Designing a minibinder against a DUF3291 protein

The target is a DUF3291 domain-containing protein from Alphaproteobacteria, and the sequence used may be just one domain of it. Its site combines an exposed strand with neighbouring helices and loops.

Target sequence: MTLDHDEPGPAMHLAQVNIARARFDFNAPEMADFMRGVDLVNGVADRSPGLVWRLDDPSGGMNQGPHPRDIVNLSVWTDAKALSDFLRNTVHRHFVQHKHNWFLPPDKAHVVMWSVNPGTRPTLAEGLARLAALRVSRADQGVHVLQGSDQTRE

Starting binder, 91 residues: MVKVYYLSVTLRLGRPGEPPYAEVIIEGDDYEIEASIIEKDPERLRNLVIGLLEDALKHAKNEKFKEAIREAIELLKSEEEVEFEFEEVEE

A model of the two together, with the target as the first chain:
């Protein structure tokens, strides 16, 4: 296979990592509906146009963050449009609408995105490092987070 | 019935030793995204943020919100660093 030198270089892919903290242990009865729904949402992601890869480890991302009730999701998409289309999917939106029953509201940065070369599969360790680095930087600049409600123009 | 539209775009080239980054909040018309984006290449960062905004513009229905998204895109194309915020309450 030869690249045509007259073509633009390969488009970058979009990696994303997100983290959420459950209100209850994942094996608690209060999490049962979440546990049943997660397979459905993952199935939607797997069938979404533009999903390149998602981390599918035996833990399902559970217990993978700095806290035992953390769930971490890591995926790669062909572009921002592909990811946005997935986020707009009705099944995904329905799951997110009930998220407050299972998860604490985020109080720190919880979604990080970055470009990767096609064919790159970030590791869980890399995703966790990016989340940790962002959270440390935001803590040092806590004014930005606190001023989120002060971002109104007037 | 009150609808709120909110757009916040921050793009910074970073302190020495830190990569460029952006923070993007797009909320309205039954869609929301809040993301931090980190890229070593400032042009790649810029293009990623523009891509998110162009997708949002494609689906936006409120005319003032659409104008705000267009303005943010134009700032990203013309300014080295960006800090932009828009809020509209529709009654």
């Amino acid at each position: 296979m030869t690249l045509d030198h007259d073509e633009p270089g390969p488009a970058m892919h979009l990696a994303q990592v997100n983290i959420a903290r459950a209100r209850f242990d994942f094996n608690a009865p209060e999490m049962a509906d979440f546990m049943r729904g997660v397979d459905l949402v993952n199935g939607v992601a797997d069938r979404s146009p533009g999903l390149v890869w998602r981390l599918d480890d035996p833990s399902g991302g559970m217990n993978q963050g700095p806290h035992p009730r953390d769930i971490v999701n890591l995926s790669v998409w062909t572009d921002a449009k592909a990811l946005s289309d997935f986020l707009r999917n009705t099944v995904h939106r329905h799951f997110v609408q009930h998220k407050h029953n299972w998860f604490l509201p985020p109080d720190k940065a919880h979604v990080v995105m970055w470009s990767v070369n096609p064919g790159t599969r970030p590791t869980l360790a890399e995703g966790l490092a990016r989340l940790a680095a962002l959270r440390v930087s935001r803590a040092d600049q806590g004014v930005h987070v606190l001023q989120g409600s002060d971002q109104t123009r007037e | 019935m009150v609808k709120v539209y909110y757009l916040s775009v921050t793009l910074r080239l970073g302190r020495p030793g830190e990569p460029p980054y952006a923070e993007v909040i797009i909320e309205g018309d039954d869609y929301e995204i809040e993301a931090s984006i980190i890229e070593k290449d400032p042009e790649r960062l810029r293009n990623l943020v523009i891509g998110l905004l162009e997708d949002a513009l494609k689906h936006a229905k409120n005319e003032k919100f659409k104008e705000a998204i267009r303005e943010a895109i134009e700032l990203l194309k013309s300014e080295e660093e960006v800090e932009f915020e828009f809020e509209e309450v529709e009654e």

The binder lays its third strand along target Val111 to Met113, while its first helix reaches the target helix spanning Ala80 to Arg88. All structures and outcomes here are computed predictions, not measurements. Each trial alters the working design, meaning the best binder so far, and is compared with it.

1. Does changing tyrosine 6 to phenylalanine and isoleucine 37 to alanine compromise recognition of the target? Yes, predicted recognition suffers badly. Binder Tyr6, on the first strand, has no lasting contact, whereas Ile37, on the third, rests against target Met113. The variant yields no reliable complex. Trimming that hydrophobic contact is the likelier cause, though the two substitutions cannot be separated.

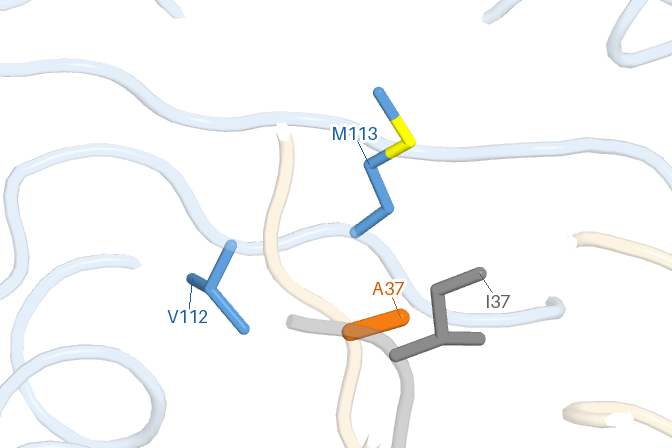
Isoleucine 37 to alanine, with the old side chain gray, the new one orange, and target Val112 and Met113 blue. Here and below, any dashes link polar atoms that lie close in one sampled model; a bond that most other predictions lack is treated as absent in the text.

2. Is complex formation favoured or disfavoured by glutamate 23 to leucine with tyrosine 31 to arginine? Strongly disfavoured, the prediction says. Binder Glu23, on the second strand, forms a salt bridge with target Arg138, and Tyr31, on the third, hydrogen-bonds to target Ser84 and lies against Arg88. No dependable pose remains. Leucine cannot pair with a charge, and arginine may be repelled by Arg88.

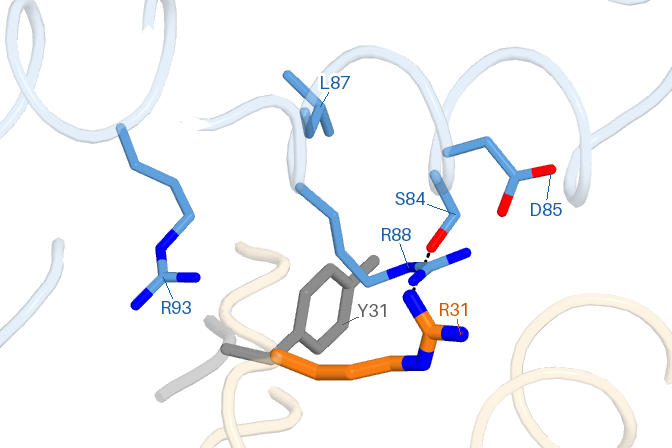
Tyrosine 31 to arginine, near target Ser84, Leu87 and Arg88.

3. Does binding survive glutamate 23 to glutamine and histidine 59 to glutamine intact? No, it is predicted to weaken sharply. Glutamine keeps the shape of binder Glu23 but lacks the charge that attracts target Arg138. In the first helix, the binder also gives up the His59 ring that leans on target Arg88. Either loss could explain why the variant cannot be placed with confidence.

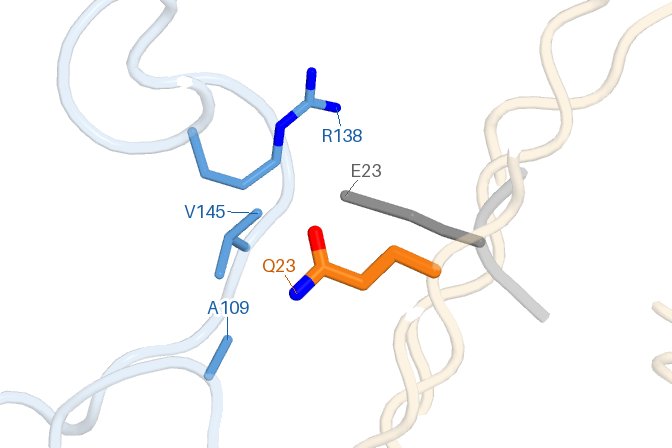
Glutamate 23 to glutamine, with target Ala109, Arg138 and Val145.

4. Does aspartate 30 to glutamate with alanine 35 to phenylalanine favour binding or disfavour it? Neither, by prediction. Either acid at binder loop position 30 only grazes target Arg93. On the third strand, Ala35 sits against target Val111 and Met113, while the larger Phe35 reaches Leu83, Leu87 and Met113. The pose shifts and binder Leu48 leaves target Leu14, so gains and losses may cancel. The starting binder remains the working design.

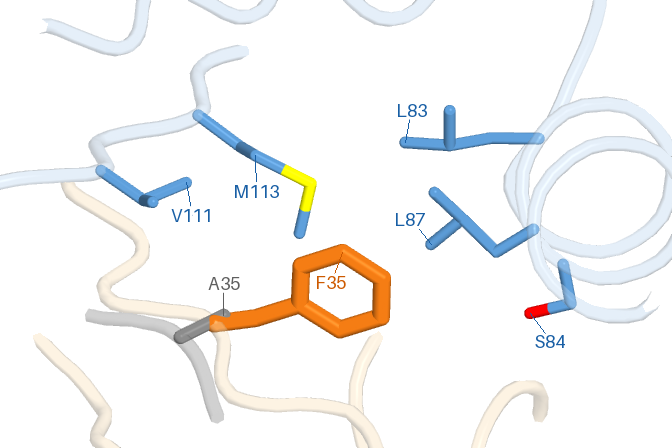
Alanine 35 to phenylalanine, among target Leu83, Leu87, Val111 and Met113.

5. Does glutamate 34 to isoleucine with glutamate 39 to arginine compromise recognition? Yes, severely in the model. Binder Glu34, on the third strand, lies against target His110, and Glu39, in the following loop, hydrogen-bonds to the backbone and side chain of target Ser115. No credible pose emerges. Isoleucine offers histidine no polar partner, and arginine reverses the loop residue's charge, so either may be responsible.

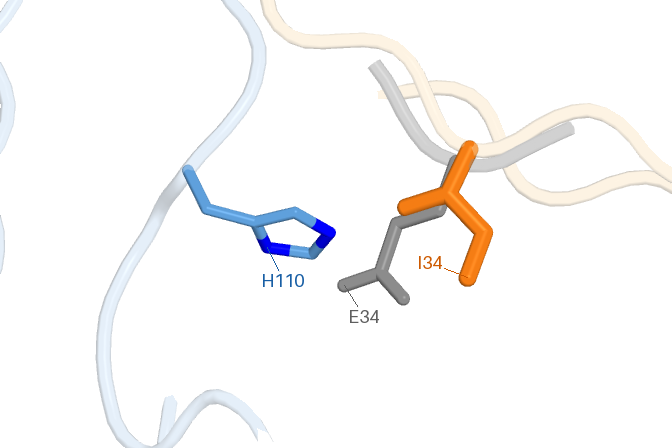
Glutamate 34 to isoleucine, overlaid on the earlier design's pose beside target His110.

6. Is complex formation favoured or disfavoured by glutamate 34 to phenylalanine with leucine 48 to methionine? It is computed to be heavily disfavoured. Binder Glu34 again gives way to a hydrophobe beside target His110, and Leu48, which meets target Leu14 from the first helix, becomes more flexible. The complex is left uncertain. Two losses involving position 34 suggest a preference for polarity there, although neither isolates it.

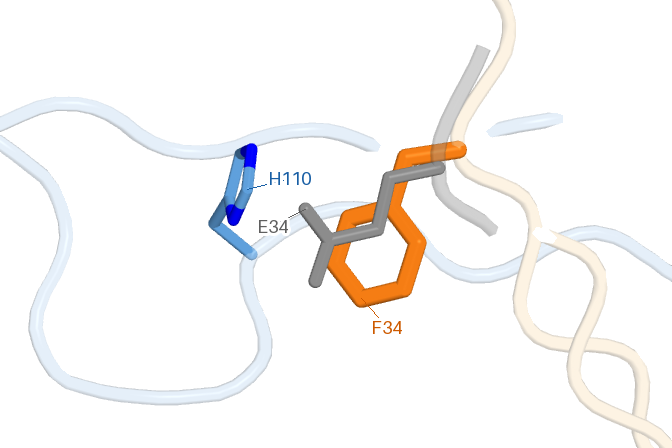
Glutamate 34 to phenylalanine, superposed on the earlier design's pose next to target His110.

7. Does binding survive tyrosine 21 to asparagine and leucine 48 to serine intact? No, predicted binding falls steeply. Binder Tyr21, on the second strand, only brushes target Gln141, but Leu48 makes a hydrophobic contact with target Leu14 that small, polar serine could hardly replace. The variant has no trustworthy pose. Removing two large side chains might also loosen the binder's own fold.

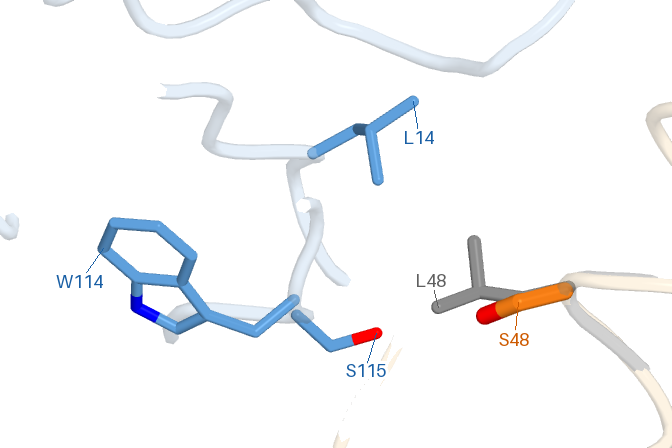
Leucine 48 to serine, placed on the earlier design's pose near target Leu14, Trp114 and Ser115.

8. Does tyrosine 6 to arginine with glycine 51 to glutamate favour binding or disfavour it? It greatly favours predicted binding. Binder position 6 has no steady contact before or after, and Glu51 just reaches target Ala80, which glycine did not. Binder Asp55 gains a backbone hydrogen bond with target Arg88. These small changes hardly explain the gain, though replacing glycine may steady the first helix. Both substitutions enter the working design.

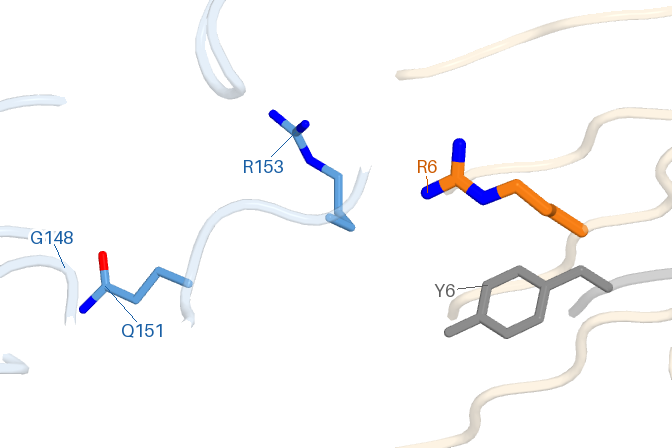
Tyrosine 6 to arginine, with target Gly148, Gln151 and Arg153.

9. Does isoleucine 38 to tryptophan with glutamate 39 to methionine compromise recognition? Yes, the modelled loss is large. Binder Ile38 pairs its backbone with target Met113 and fits against Val112 and Leu134, while Glu39 lies along target Trp114 and hydrogen-bonds to Ser115. No convincing pose survives. Tryptophan may be too bulky for the strand pairing, and methionine removes the loop residue's acidic group.

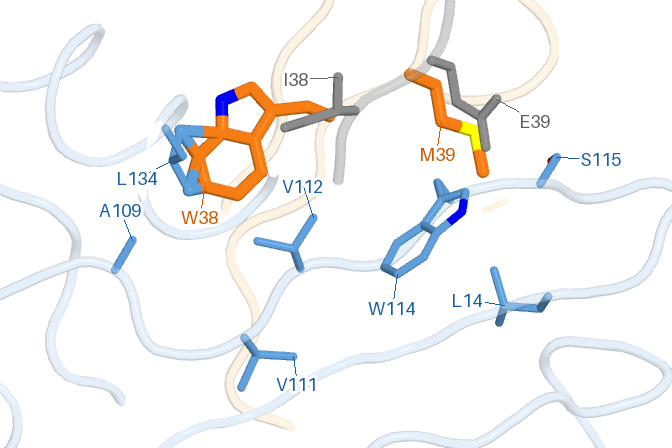
Isoleucine 38 to tryptophan and glutamate 39 to methionine, by target Val112, Trp114, Ser115 and Leu134.

10. Is complex formation favoured or disfavoured by tyrosine 31 to arginine with glutamate 51 to isoleucine? Markedly disfavoured, by computation. Binder Arg31 still hydrogen-bonds to target Ser84, but puts a positive charge near Arg88, where tyrosine had rested. Ile51 settles against target Ala80 and Lys81. The pose shifts, and binder Ile33 loses target Met113 while Ile38 loses Val112 and Leu134. Charge repulsion would fit both trials containing Arg31.

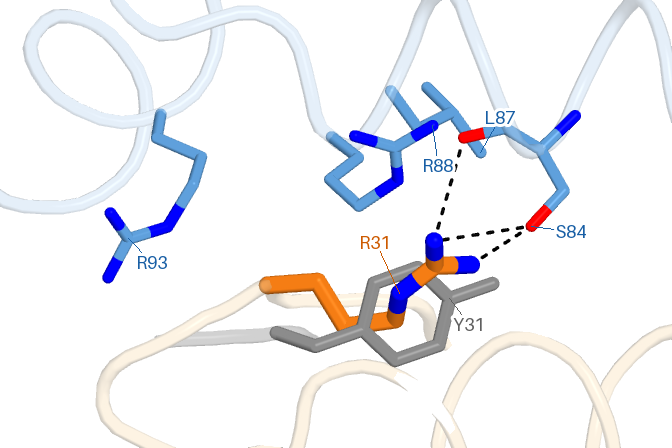
Tyrosine 31 to arginine, facing target Ser84, Leu87, Arg88 and Arg93.

11. Does binding survive arginine 6 to lysine and aspartate 55 to glycine intact? No, it is expected to weaken greatly. Neither basic residue at binder position 6 holds a contact. Binder Asp55, though close to the like charge of target Asp85, forms a salt bridge with Arg88, whereas Gly55 merely skims Ser84. The lost bridge and a floppier helix probably outweigh a new bridge between binder Asp30 and target Arg93.

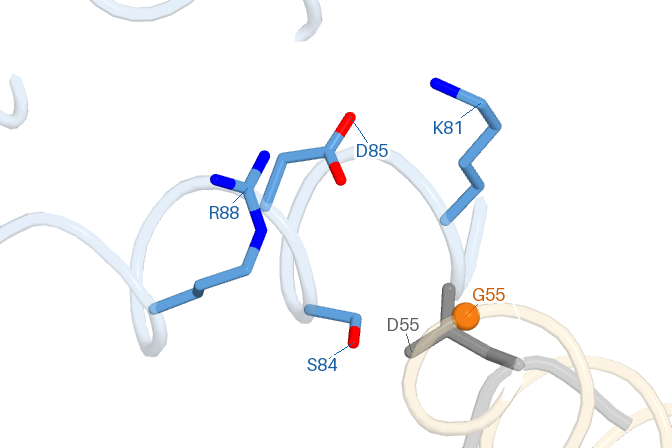
Aspartate 55 to glycine, opposite target Lys81, Ser84, Asp85 and Arg88.

12. Does isoleucine 33 to leucine with histidine 59 to methionine favour binding or disfavour it? It strongly disfavours predicted binding. On the third strand, binder Ile33 nestles against target Leu87 and Met113, which leucine scarcely reaches. Binder Met59 stays against target Arg88 but lacks histidine's hydrogen bond, and Asp55 loses its backbone bond to that arginine. Binder Glu32 gains a salt bridge with target Lys99, apparently too little to compensate.

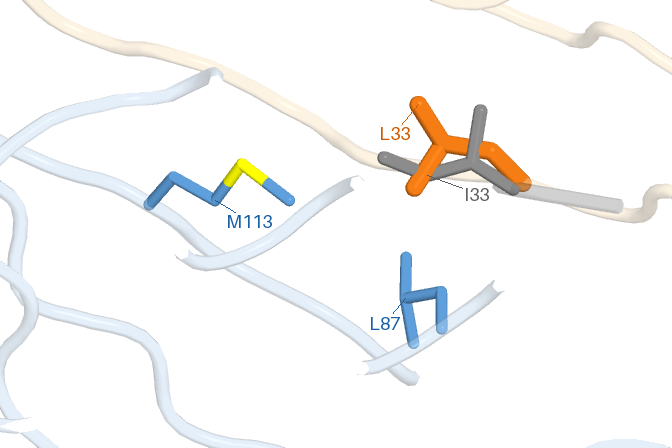
Isoleucine 33 to leucine, beside target Leu87 and Met113.

13. Does glutamate 39 to leucine with lysine 58 to glutamine compromise recognition? Yes, modelled recognition drops a long way. Binder Lys58, in the first helix, has only a glancing contact with target Lys81, so neutralising it looks harmless. Suspicion falls on position 39, where a hydrophobe replaces the acid beside target Trp114 and Ser115. As with arginine and methionine there, no reliable pose results.

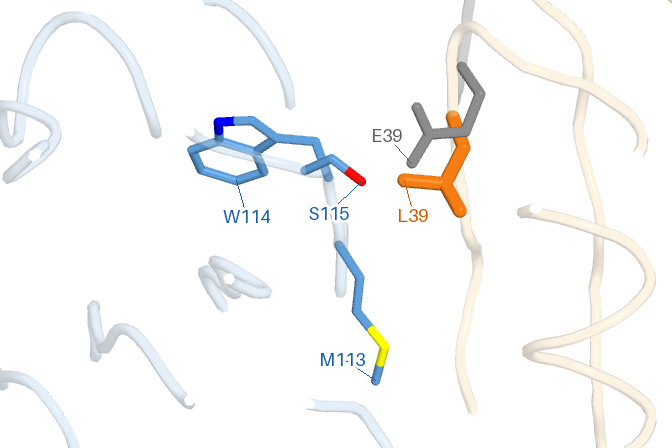
Glutamate 39 to leucine, near target Met113, Trp114 and Ser115.

14. Is complex formation favoured or disfavoured by tyrosine 31 to leucine with glutamate 39 to aspartate? Favoured, in the prediction. Binder Leu31 gives up tyrosine's hydrogen bond to target Ser84 but lies against Leu87 and Arg88, a plausible hydrophobic fit. The shorter Asp39 hardly touches target Ser115, so those hydrogen bonds seem dispensable, and acidity may matter more. Binder Asp30 gains a salt bridge with target Arg93, while Ile33 loses target Met113. Both substitutions are carried forward.

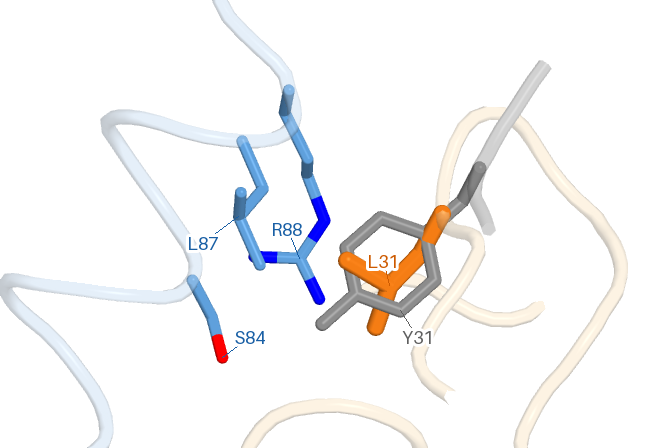
Tyrosine 31 to leucine, against target Ser84, Leu87 and Arg88.

15. Does binding survive valine 2 to glutamate and tyrosine 21 to phenylalanine intact? Yes, and it is predicted to improve. Binder position 2, in a loop, stays clear of the target. Without its hydroxyl, the ring at binder position 21 trades a hydrogen bond with target Gln141 for contact with hydrophobic Leu134. Binder Leu48 also gains target Met113 and Trp114, and Leu52 gains Met113, suggesting a snugger helix. The working design takes both substitutions.

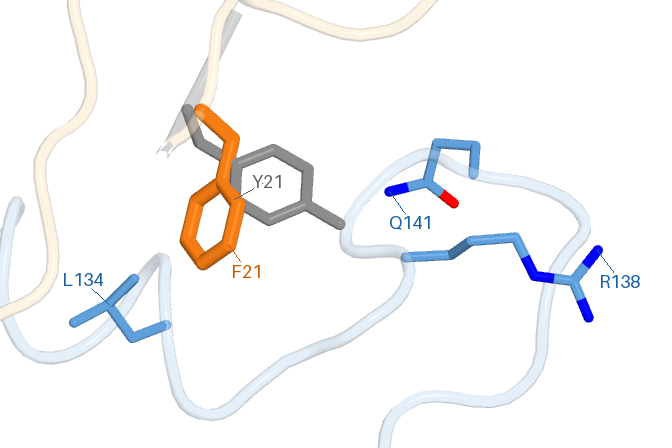
Tyrosine 21 to phenylalanine, with target Leu134, Arg138 and Gln141.

16. Does aspartate 29 to tryptophan with glutamate 51 to tyrosine favour binding or disfavour it? The computed effect is strongly unfavourable. Binder Asp29, in a loop, lightly touches target Arg88, and Glu51 rests on target Ala80 near Asp79. Although tyrosine would remove that like-charge encounter, the variant finds no secure pose. The rings may crowd the site, or the lost acids may weaken attraction to nearby basic residues.

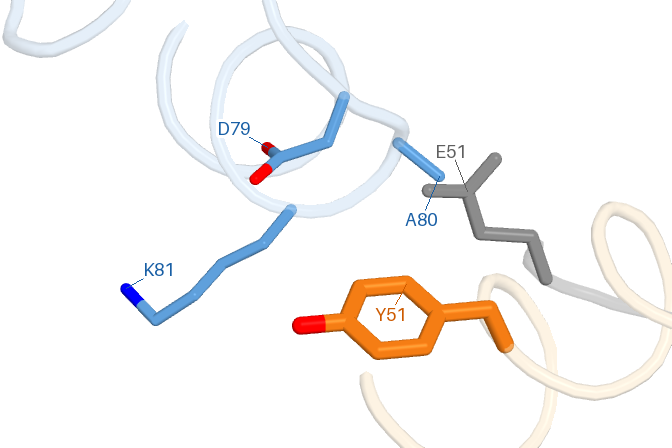
Glutamate 51 to tyrosine, by target Asp79, Ala80 and Lys81.

17. Does glutamate 2 to lysine with leucine 31 to tyrosine compromise recognition? Yes, predicted recognition is much poorer. Binder position 2 still makes no steady contact. Tyr31 restores the hydrogen bond to target Ser84 but loses Leu87, and the pose shifts. Binder Ile38 and Asp39 gain hydrogen bonds to target Met113 and Ser115 respectively, yet Phe21 and Ile38 leave target Leu134, and Leu48 leaves Met113. Hydrophobic fit appears to count for more here, although the charge reversal may contribute.

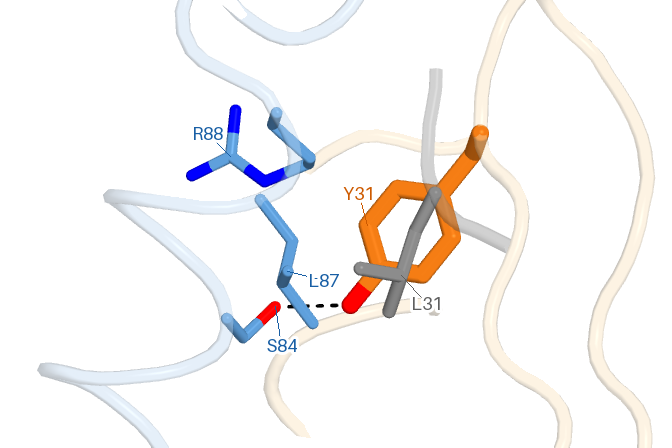
Leucine 31 to tyrosine, alongside target Ser84, Leu87 and Arg88.

The best design overall comes from trial 15. It carries Glu2, Arg6, Phe21, Leu31, Asp39 and Glu51, and its confidently modelled complex is predicted to be far better than the starting one.

Final binder: MEKVYRLSVTLRLGRPGEPPFAEVIIEGDDLEIEASIIDKDPERLRNLVIELLEDALKHAKNEKFKEAIREAIELLKSEEEVEFEFEEVEE

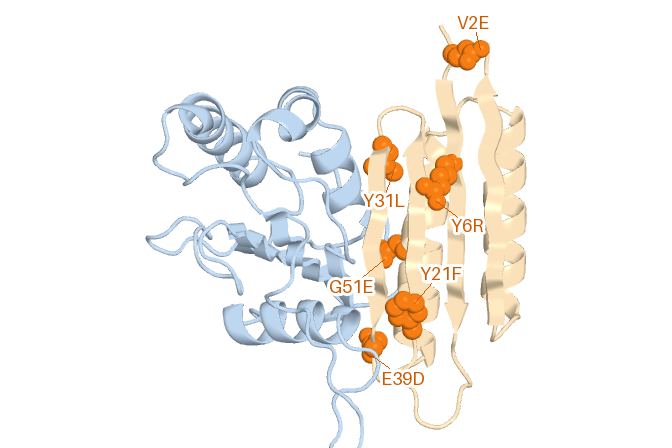
The whole final complex, with the target pale blue, the binder pale orange, and side chains that differ from the start as orange spheres.

The predictions favour a binder that pairs its backbone, through Ser36, with target Val111 and Met113, and surrounds that pairing with well-fitted hydrophobic side chains. Binder Ala35, Ile37, Leu48 and Leu52 gather on target Met113, with Leu48 also reaching Leu14 and Trp114. Binder Leu31 and Ile33 cover target Leu87, and Phe21 and Ile38 cover target Leu134. Position 35 seems to tolerate a ring, without net gain.

Around this core, the predictions favour polar partners for the target's arginines: binder Asp55 and His59 for Arg88, and Asp30 for Arg93. They also lean towards keeping acids at binder positions 23, 34, 39 and 51, even where direct contact is slight.

They argue against arginine at binder position 31, glycine at 55, great bulk at 38, smaller side chains at 37 and 48, and hydrogen bonds gained at the cost of hydrophobic fit. Because every trial pairs two substitutions, each of these preferences remains an inference.